The site on the RNA-binding S4 domain-containing protein from the Terrabacteria group posed a problem of desolvation. Its helices and loops mixed lysines, arginines and amides with a few nonpolar side chains, and any polar group buried by an antibody would need a substitute for the water it lost.

Target: METKPYITLQQALKKYNLVSTGGEAKFVIQNGEVKVDGILETRRGRKLYGGETITYAAQKVVVKDVD

Starting antibody Fv: VH: QITLKESGPTLVKPTQTLTLTCTFSGFSLSEELVDASWIRQPPGKALEWLASIVEDDDKFNNPSLKSRLTVTKDTSKNQVVLTMTNMDPVDTATYYCAREIDTEDYGSAIDIWGQGTLVTVSS VL: DIQMTQSPSSLSTSVGDRVTITCRASQDNGNPVAWYQQKPGKAPKLLIYATSSLQSGVASRFSGSGSGTDFTFTISSLQPEDVATYFCQQTSPGIVTFGQGTKLEIK

Folding the sequences together gives this model.
């Protein structure tokens, strides 16, 4: 059941200032530069509910405040 | 029913600037996970991707043409506009607008094409 | 840049025959391929995405396969309405590349 709040991976990259624009987010995600919980993720629409770790450009960010 | 409709001139003289408008119906260009694209096809030849636009100011252009191309998106009018400068007879082609979507695993595909508009560049 | 090379460039065969079209990428970027059908005077129509997934509403006689640099599109039993030009397409990040097309005709 998908009633919980979420943000997409594209939104998260922008929110945490890992990228400047949605186009940049699309590029780096689809170029295989982003991992979620240590696993390569190429879907810019991947839903994140909080607690996931995003890895990009030698940075790690924990997703929070999605409610 | 989602449709895409190209509009603009069908005859352009060499050196002029081409401006084409694509109007989306049945779908909102404000959707985050969907891009608008322009593709052209010279008569009898292969498809050539021109550009994709993700947000109003953010785009990916074919590197061989990038100095000639401007693509903008107007979500309030549900339109995407292609501008291509310094037209030449070799640019004669059918110009398509299209909806580009992400595929389930990775990569992208074009799931909806406009009907296309033939633009002839002739003196 | 990725270049996509299709073979054959044209093909003439009989109704009921198995048709195979190949597409070769100039380098392996790990990305899938899509296949399009284009009838004369019409816009292309998506048939296969993600290398092997059939688009909704597309007949099951169409299929795709492949990996690495070599991809194959197959029509299991050619029908008269399948006369068209077929294109493959692959996406590199920020770039969309089409093959040059394969014209399919019936004898």
């Amino acid at each position: 059941m998908e009633t919980k709040p979420y943000i997409t991976l594209q939104q998260a990259l922008k929110k945490y200032n890992l990228v400047s624009t949605g186009g940049e987010a699309k590029f780096v995600i689809q170029n295989g530069e982003v991992k979620v919980d240590g696993i390569l993720e190429t879907r810019r629409g991947r839903k994140l509910y909080g607690g996931e770790t995003i890895t990009y450009a030698a940075q790690k960010v924990v997703v929070k405040d999605v409610d | 029913q989602i449709t895409l409709k190209e509009s603009g001139p069908t005859l352009v003289k060499p050196t002029q600037t081409l401006t084409l408008t694509c109007t989306f119906s049945g779908f909102s260009l404000s959707e985050e996970l969907v891009d608008a694209s322009w593709i052209r096809q010279p008569p009898g030849k292969a498809l050539e991707w021109l550009a994709s636009i993700v947000e109003d100011d953010d785009k990916f252009n074919n590197p061989s043409l990038k100095s000639r191309l401007t693509v903008t998106k107007d979500t309030s009018k549900n339109q995407v506009v292609l501008t291509m400068t310094n037209m030449d007879p070799v640019d004669t082609a059918t110009y398509y607008c299209a909806r580009e979507i992400d595929t389930e695993d990775y990569g992208s595909a074009i799931d909806i094409w406009g009907q296309g508009t033939l633009v002839t560049v002739s003196s | 840049d990725i270049q996509m090379t299709q073979s054959p460039s044209s093909l003439s065969t009989s109704v009921g025959d198995r048709v195979t079209i190949t597409c070769r990428a100039s380098q392996d970027n790990g990305n899938p391929v899509a296949w399009y059908q284009q009838k004369p005077g019409k816009a292309p129509k998506l048939l296969i995405y993600a290398t092997s997934s059939l688009q909704s509403g597309v007949a099951s006689r169409f299929s795709g396969s492949g990996s690495g640099t070599d991809f194959t599109f197959t029509i299991s039993s050619l029908q008269p309405e399948d006369v068209a030009t077929y294109f493959c397409q692959q996406t590199s990040p920020g770039i969309v590349t089409f093959g040059q097309g394969t014209k399919l005709e019936i004898k």

All structures and binding changes were computed, not measured. Numbering ran sequentially along each chain. Each mutant was built on the current lead, initially the starting Fv.

## Mutant 1

Heavy-chain V34L and D58N probably impaired predicted binding. They enlarged a CDR-H1 side chain and removed a CDR-H2 charge, but neither the start nor the mutant had a reliable pose to explain the result.

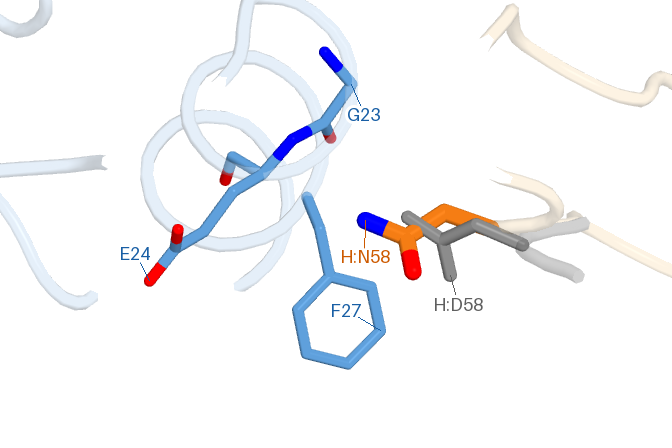
Heavy-chain D58N near target Gly23, Glu24 and Phe27, with the old binder overlaid on the new pose (old side chain gray, new orange, target blue). Each close-up shows one of several predicted models, with close polar atoms joined by dashes; the description keeps to bonds found in a majority of the models.

## Mutant 2

The sequence containing heavy-chain D105N and light-chain P93I was predicted to bind more loosely. CDR-H3 lost an acid and CDR-L3 a rigid proline. Placement remained uncertain, so contacts offered no explanation.

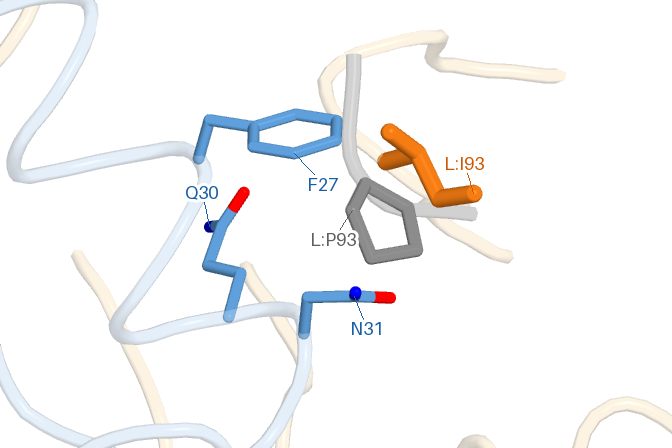
Light-chain P93I beside target Phe27, Gln30 and Asn31.

## Mutant 3

The modelled interface with heavy-chain V34W and D105E was far better than the start's, and this mutant became the current lead. A credible pose emerged, although neither Trp34 in CDR-H1 nor Glu105 in CDR-H3 touched the target consistently. The bulkier ring or longer acid may have shaped the loops indirectly, but neither could be credited alone.

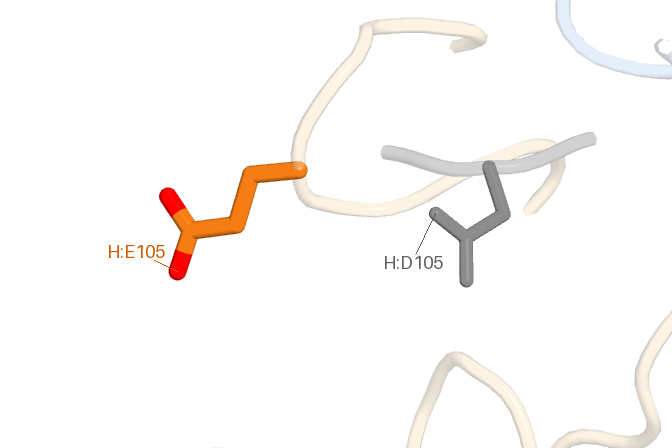
Heavy-chain D105E, with the old binder overlaid on the new pose.

## Mutant 4

What heavy-chain F60W and light-chain N31G did was reduce predicted binding. Heavy-chain Phe60 in CDR-H2 had rested against target Gly23 and Lys26, whereas tryptophan met Gly23 and Phe27. In CDR-L1, glycine gave up asparagine's hydrogen bond to the target Gln30 backbone and its contact with Thr42. Packing was also lost elsewhere, and new salt bridges from heavy-chain Glu32 and Glu55 to target Lys14 apparently did not compensate.

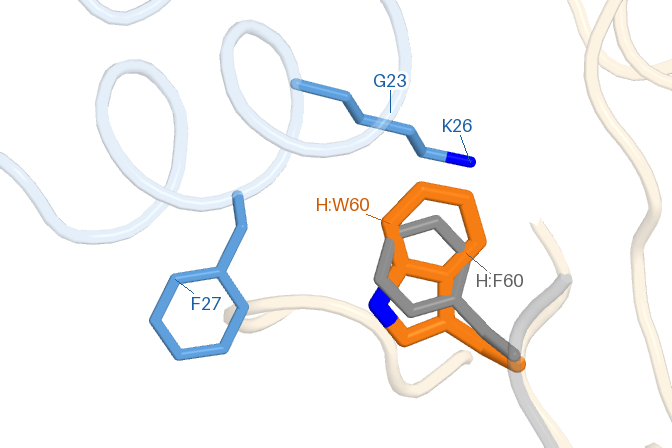
Heavy-chain F60W beside target Gly23, Lys26 and Phe27.

## Mutant 5

Heavy-chain D102T with E104V: a far worse binder, as computed. In CDR-H3, Asp102 had formed a salt bridge with target Arg44, while Glu104 lay against Arg46 and Lys47 and hydrogen-bonded to the latter's backbone. The neutral, branched replacements left no dependable pose, suggesting that this basic loop needed one or both acids.

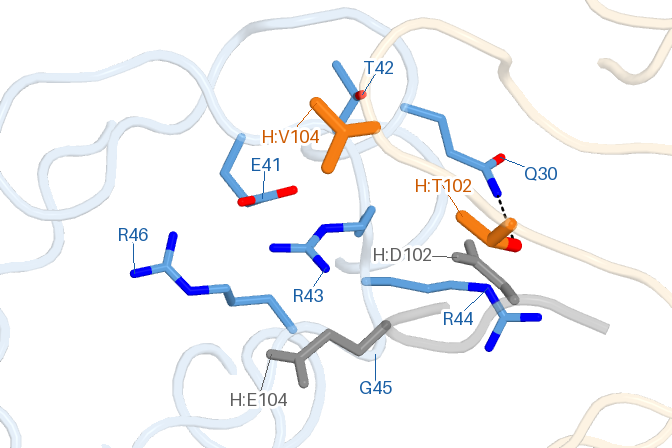
Heavy-chain D102T and E104V near target Arg43, Arg44, Gly45 and Arg46.

## Mutant 6

Heavy-chain G107S and light-chain S53K severely impaired predicted binding, and the pose became uncertain. Gly107 in CDR-H3 had only grazed target Arg43, and Ser53 in CDR-L2 had made no lasting contact. These contacts explained little, though lost glycine flexibility or added positive charge could have contributed.

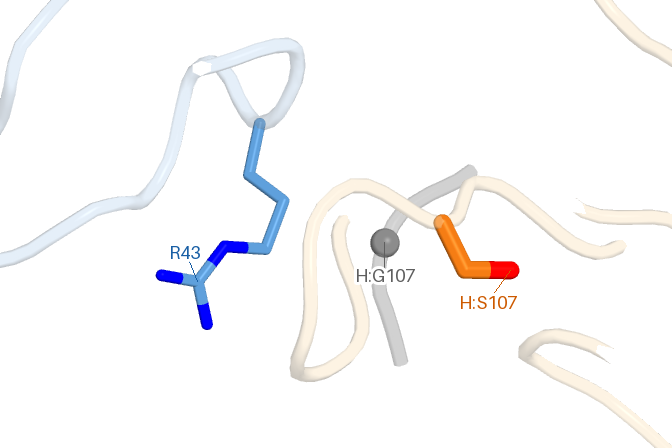
Heavy-chain G107S overlaid on the earlier pose, near target Arg43.

## Mutant 7

The sequence containing heavy-chain E55M and F60P was predicted to bind far more loosely. Both CDR-H2 positions disengaged, losing the glutamate's hydrogen bond to target Gln10 and the ring's packing against Gly23 and Lys26. Heavy-chain Glu32 and Asp35 also lost contacts, perhaps because proline's constrained backbone disturbed the wider fit.

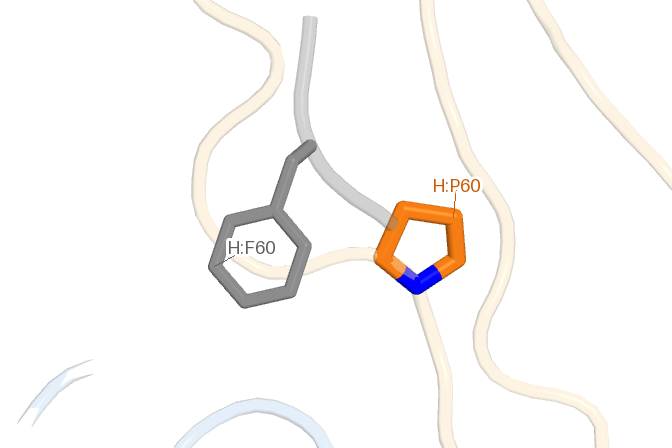
Heavy-chain F60P, with the old binder overlaid on the new pose.

## Mutant 8

The modelled interface with heavy-chain E55D and light-chain G30N was about equal to that of the current lead, which was retained. The shorter CDR-H2 acid kept its hydrogen bond to target Gln10 and added a salt bridge with Lys14. In CDR-L1, asparagine settled against target Leu40, which glycine had only brushed. The added contacts brought no evident net gain.

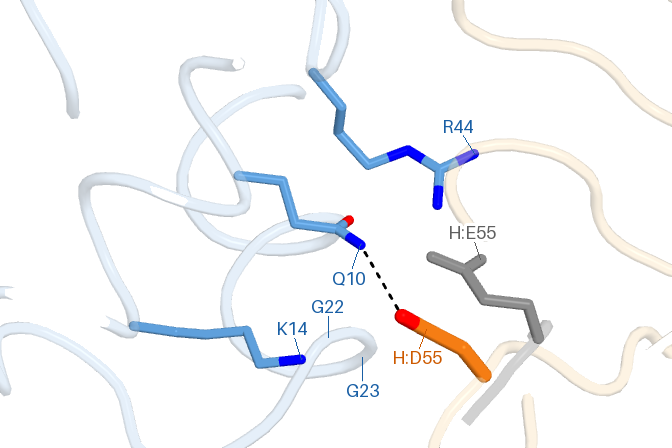
Heavy-chain E55D near target Gln10, Lys14 and Arg44.

## Mutant 9

What heavy-chain W34I and D58Y did was boost predicted binding, and both were carried forward. Ile34 in CDR-H1 just reached target Arg44, where tryptophan had made no steady contact. Tyr58 in CDR-H2 stayed against target Gly23 but surrendered aspartate's hydrogen bonds to Thr21 and the Gly23 backbone. Elsewhere, the light-chain Gly94 backbone gained a hydrogen bond to target Gln30, while heavy-chain Asp35 stopped packing against target Lys26. The benefit may therefore have come from a small reseating of the antibody.

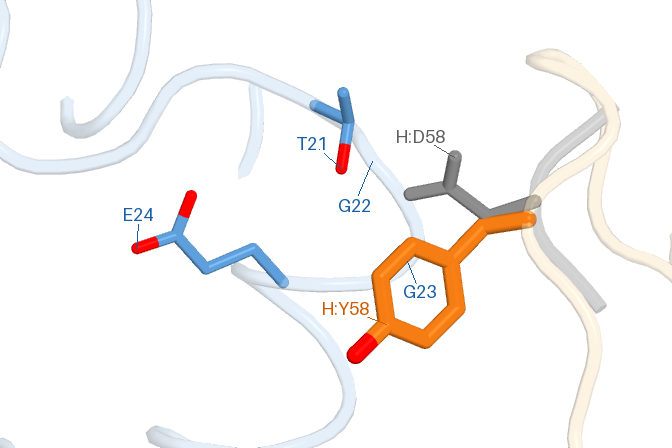
Heavy-chain D58Y beside target Thr21, Gly22, Gly23 and Glu24.

## Mutant 10

Heavy-chain D56K with light-chain S92T: a much poorer predicted binder. Asp56 in CDR-H2 and Ser92 in CDR-L3 had hydrogen-bonded to the target backbone at Gly22 and Gln30, respectively, and the mutant could not be placed reliably. Charge reversal near target Lys14 was a plausible cause, though threonine's extra methyl could not be excluded.

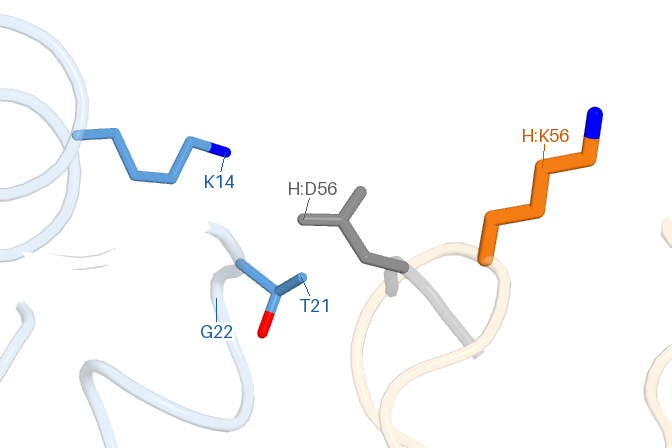
Heavy-chain D56K overlaid on the earlier pose, near target Lys14, Thr21 and Gly22.

## Mutant 11

Heavy-chain V54T with light-chain G30Y and P93A probably improved predicted binding, and this became the current lead. Tyr30 in CDR-L1 added packing against target Leu40 while keeping its backbone hydrogen bond to Thr42. Thr54 in CDR-H2 met target Gly23, as the similarly shaped valine had. Ala93 in CDR-L3 kept proline's contacts with target Phe27 and Asn31 but not Gln30, and heavy-chain Glu32 lost packing against target Gln11. Covering leucine with an aromatic ring may have helped, but that mutation was not isolated.

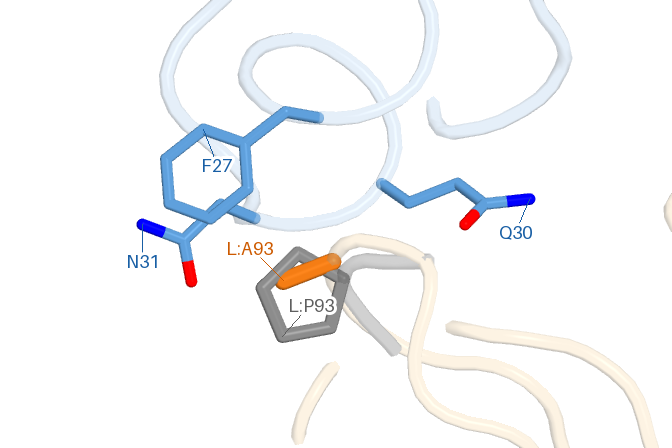
Light-chain P93A beside target Phe27, Gln30 and Asn31.

## Mutant 12

The sequence containing heavy-chain D56R and light-chain A93G was expected to bind more loosely. Arginine in CDR-H2 lost aspartate's contact with target Thr21 and its hydrogen bond to the Gly22 backbone. Without alanine's methyl, light-chain Gly93 merely skimmed target Phe27, Gln30 and Asn31. Either loss could have explained the decline.

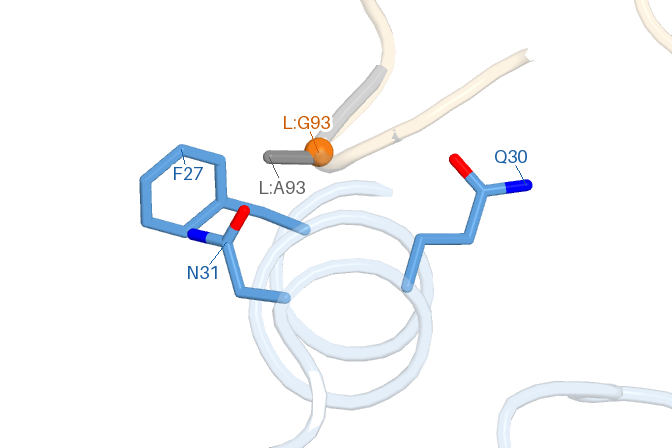
Light-chain A93G beside target Phe27, Gln30 and Asn31.

## Mutant 13

The modelled interface with heavy-chain E32Y and L33W plus light-chain A93T was worse than the current lead's. In CDR-H1, Tyr32 traded a hydrogen bond to target Gln11 and a salt bridge with Lys14 for contact with Thr8 and a backbone hydrogen bond to Arg44. Heavy-chain Leu33 had nestled among target Gln10, Arg44 and Gly45, but tryptophan, perhaps too large, only grazed Arg44. Light-chain Thr93 kept alanine's packing and added a backbone hydrogen bond to target Gln30. Contacts shifted elsewhere too, although CDR-H1 seemed the likelier source of the loss.

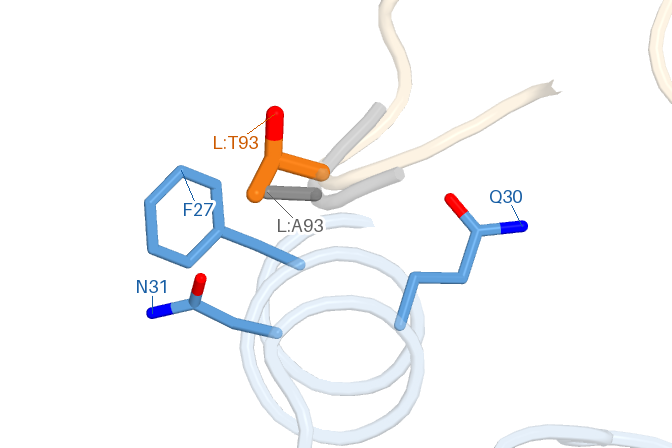
Light-chain A93T beside target Phe27, Gln30 and Asn31.

## Mutant 14

The net effect of heavy-chain E32L and L33M with light-chain S92Y was to reduce predicted binding. Heavy-chain Leu32 touched target Gln11 but could form neither of glutamate's polar bonds. Heavy-chain Met33 kept leucine's contacts and added target Thr8, while light-chain Tyr92 replaced a glancing contact with packing against target Gln30 and Asn31 and a hydrogen bond to the latter. Losing the acid, along with heavy-chain Thr54's contact with target Gly23, may have outweighed these gains.

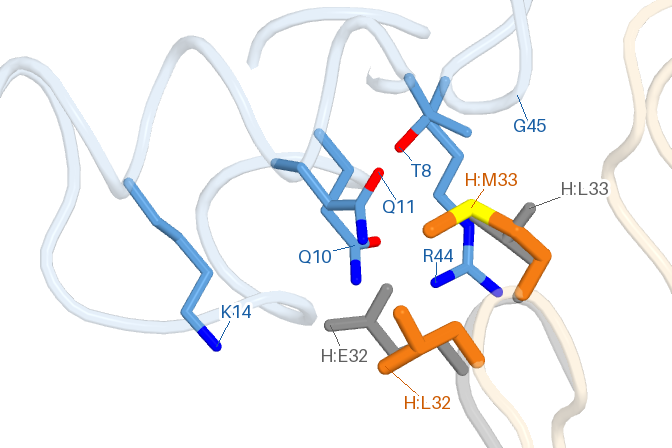
Heavy-chain E32L and L33M near target Thr8, Gln10, Gln11, Lys14 and Arg44.

## Mutant 15

Heavy-chain F60M with light-chain Y30L and T91H: probably a worse binder, by prediction. Heavy-chain Phe60 had covered target Gly23, Lys26 and Phe27, whereas methionine scarcely reached Phe27, suggesting that a flat ring suited this helix. Light-chain Leu30 still met target Leu40 but lost the backbone hydrogen bond to Thr42. Light-chain His91, like threonine before it, made only marginal contact.

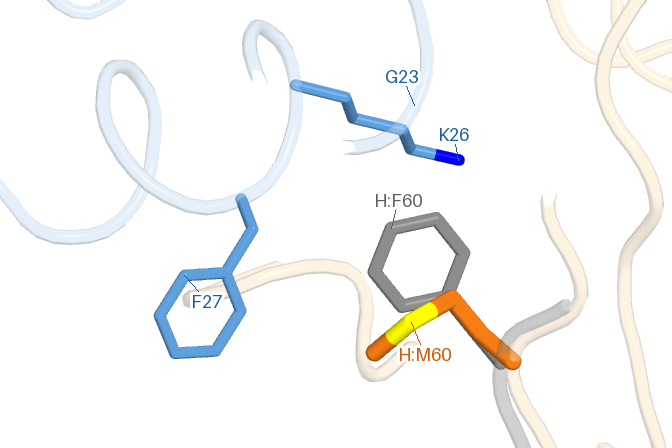
Heavy-chain F60M beside target Gly23, Lys26 and Phe27.

## Mutant 16

Heavy-chain D102E and E104Y greatly impaired predicted binding. In CDR-H3, Glu102 preserved the salt bridge with target Arg44 but lost hydrogen bonds to Gln30 and Gly45. Heavy-chain Tyr104 let go of target Arg43, Arg46 and Lys47. Keeping the charge at position 102 was apparently insufficient to hold the two loops together.

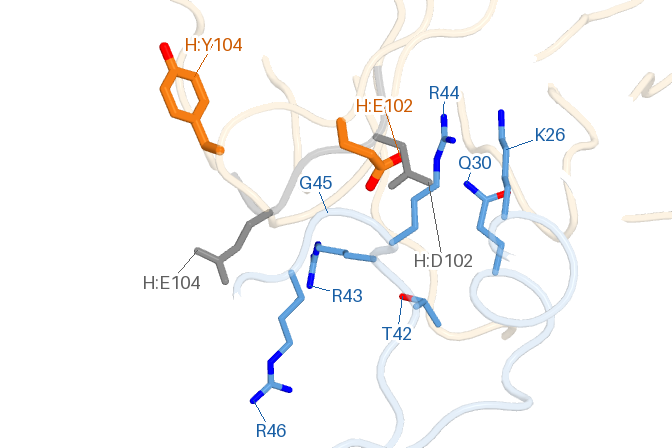
Heavy-chain D102E and E104Y near target Gln30, Arg43, Arg44, Gly45 and Arg46.

## Mutant 17

The sequence containing heavy-chain T54Y, E55Y and Y58I was predicted to bind far more loosely and had no trustworthy pose. In CDR-H2, Thr54 and Tyr58 had lain against target Gly23, while heavy-chain Glu55 had bonded to target Gln10 and Arg44. Crowding by adjacent tyrosines and loss of the acid were both plausible causes.

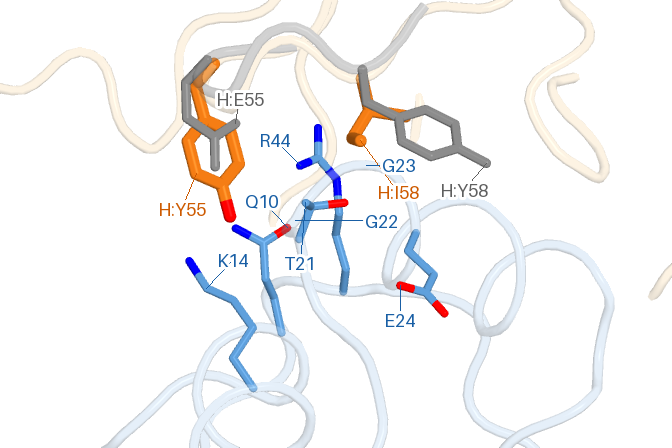
Heavy-chain E55Y and Y58I overlaid on the earlier pose, near target Gln10, Gly23, Glu24 and Arg44.

## The lead and its interface

Mutant 11 ranked best overall, with far better predicted binding than the start. It carried heavy-chain V34I, V54T, D58Y and D105E, and light-chain G30Y and P93A.

Final Fv: VH: QITLKESGPTLVKPTQTLTLTCTFSGFSLSEELIDASWIRQPPGKALEWLASITEDDYKFNNPSLKSRLTVTKDTSKNQVVLTMTNMDPVDTATYYCAREIDTEEYGSAIDIWGQGTLVTVSS VL: DIQMTQSPSSLSTSVGDRVTITCRASQDNYNPVAWYQQKPGKAPKLLIYATSSLQSGVASRFSGSGSGTDFTFTISSLQPEDVATYFCQQTSAGIVTFGQGTKLEIK

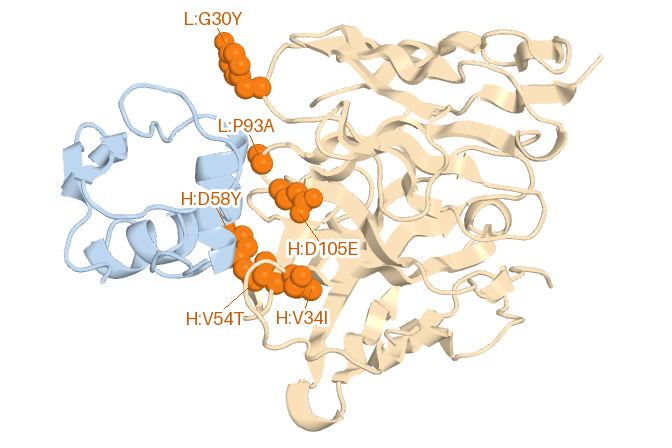
The final complex, with the target pale blue, the binder pale orange and side chains differing from the start as orange spheres.

The predictions favored heavy-chain acids facing the target's basic groups and backbone: Glu32 at Lys14, Asp35 and Glu100 at Lys26, Asp35, Glu55 and Asp102 at Arg44, Asp56 at Gly22, and Glu104 along Arg43 to Lys47. Aspartate also appeared acceptable at heavy-chain position 55.

They also favored closely sized packing groups. On the heavy chain, these were Leu33 against target Arg44 and Gly45, and Thr54, Tyr58 and Phe60 around target Gly23. On the light chain, Tyr30 covered target Leu40 and Ala93 met target Phe27, while light-chain Asn31 and Gly94 hydrogen-bonded to target Gln30.

Because mutations came in groups, each positional preference remained an inference. The predictions disfavored removing the contacting acids at heavy-chain 32, 55, 102 and 104, placing a positive charge at heavy-chain 56, replacing heavy-chain Phe60, putting large rings at heavy-chain 33 or 54, and trimming light-chain 31 or 93 to glycine.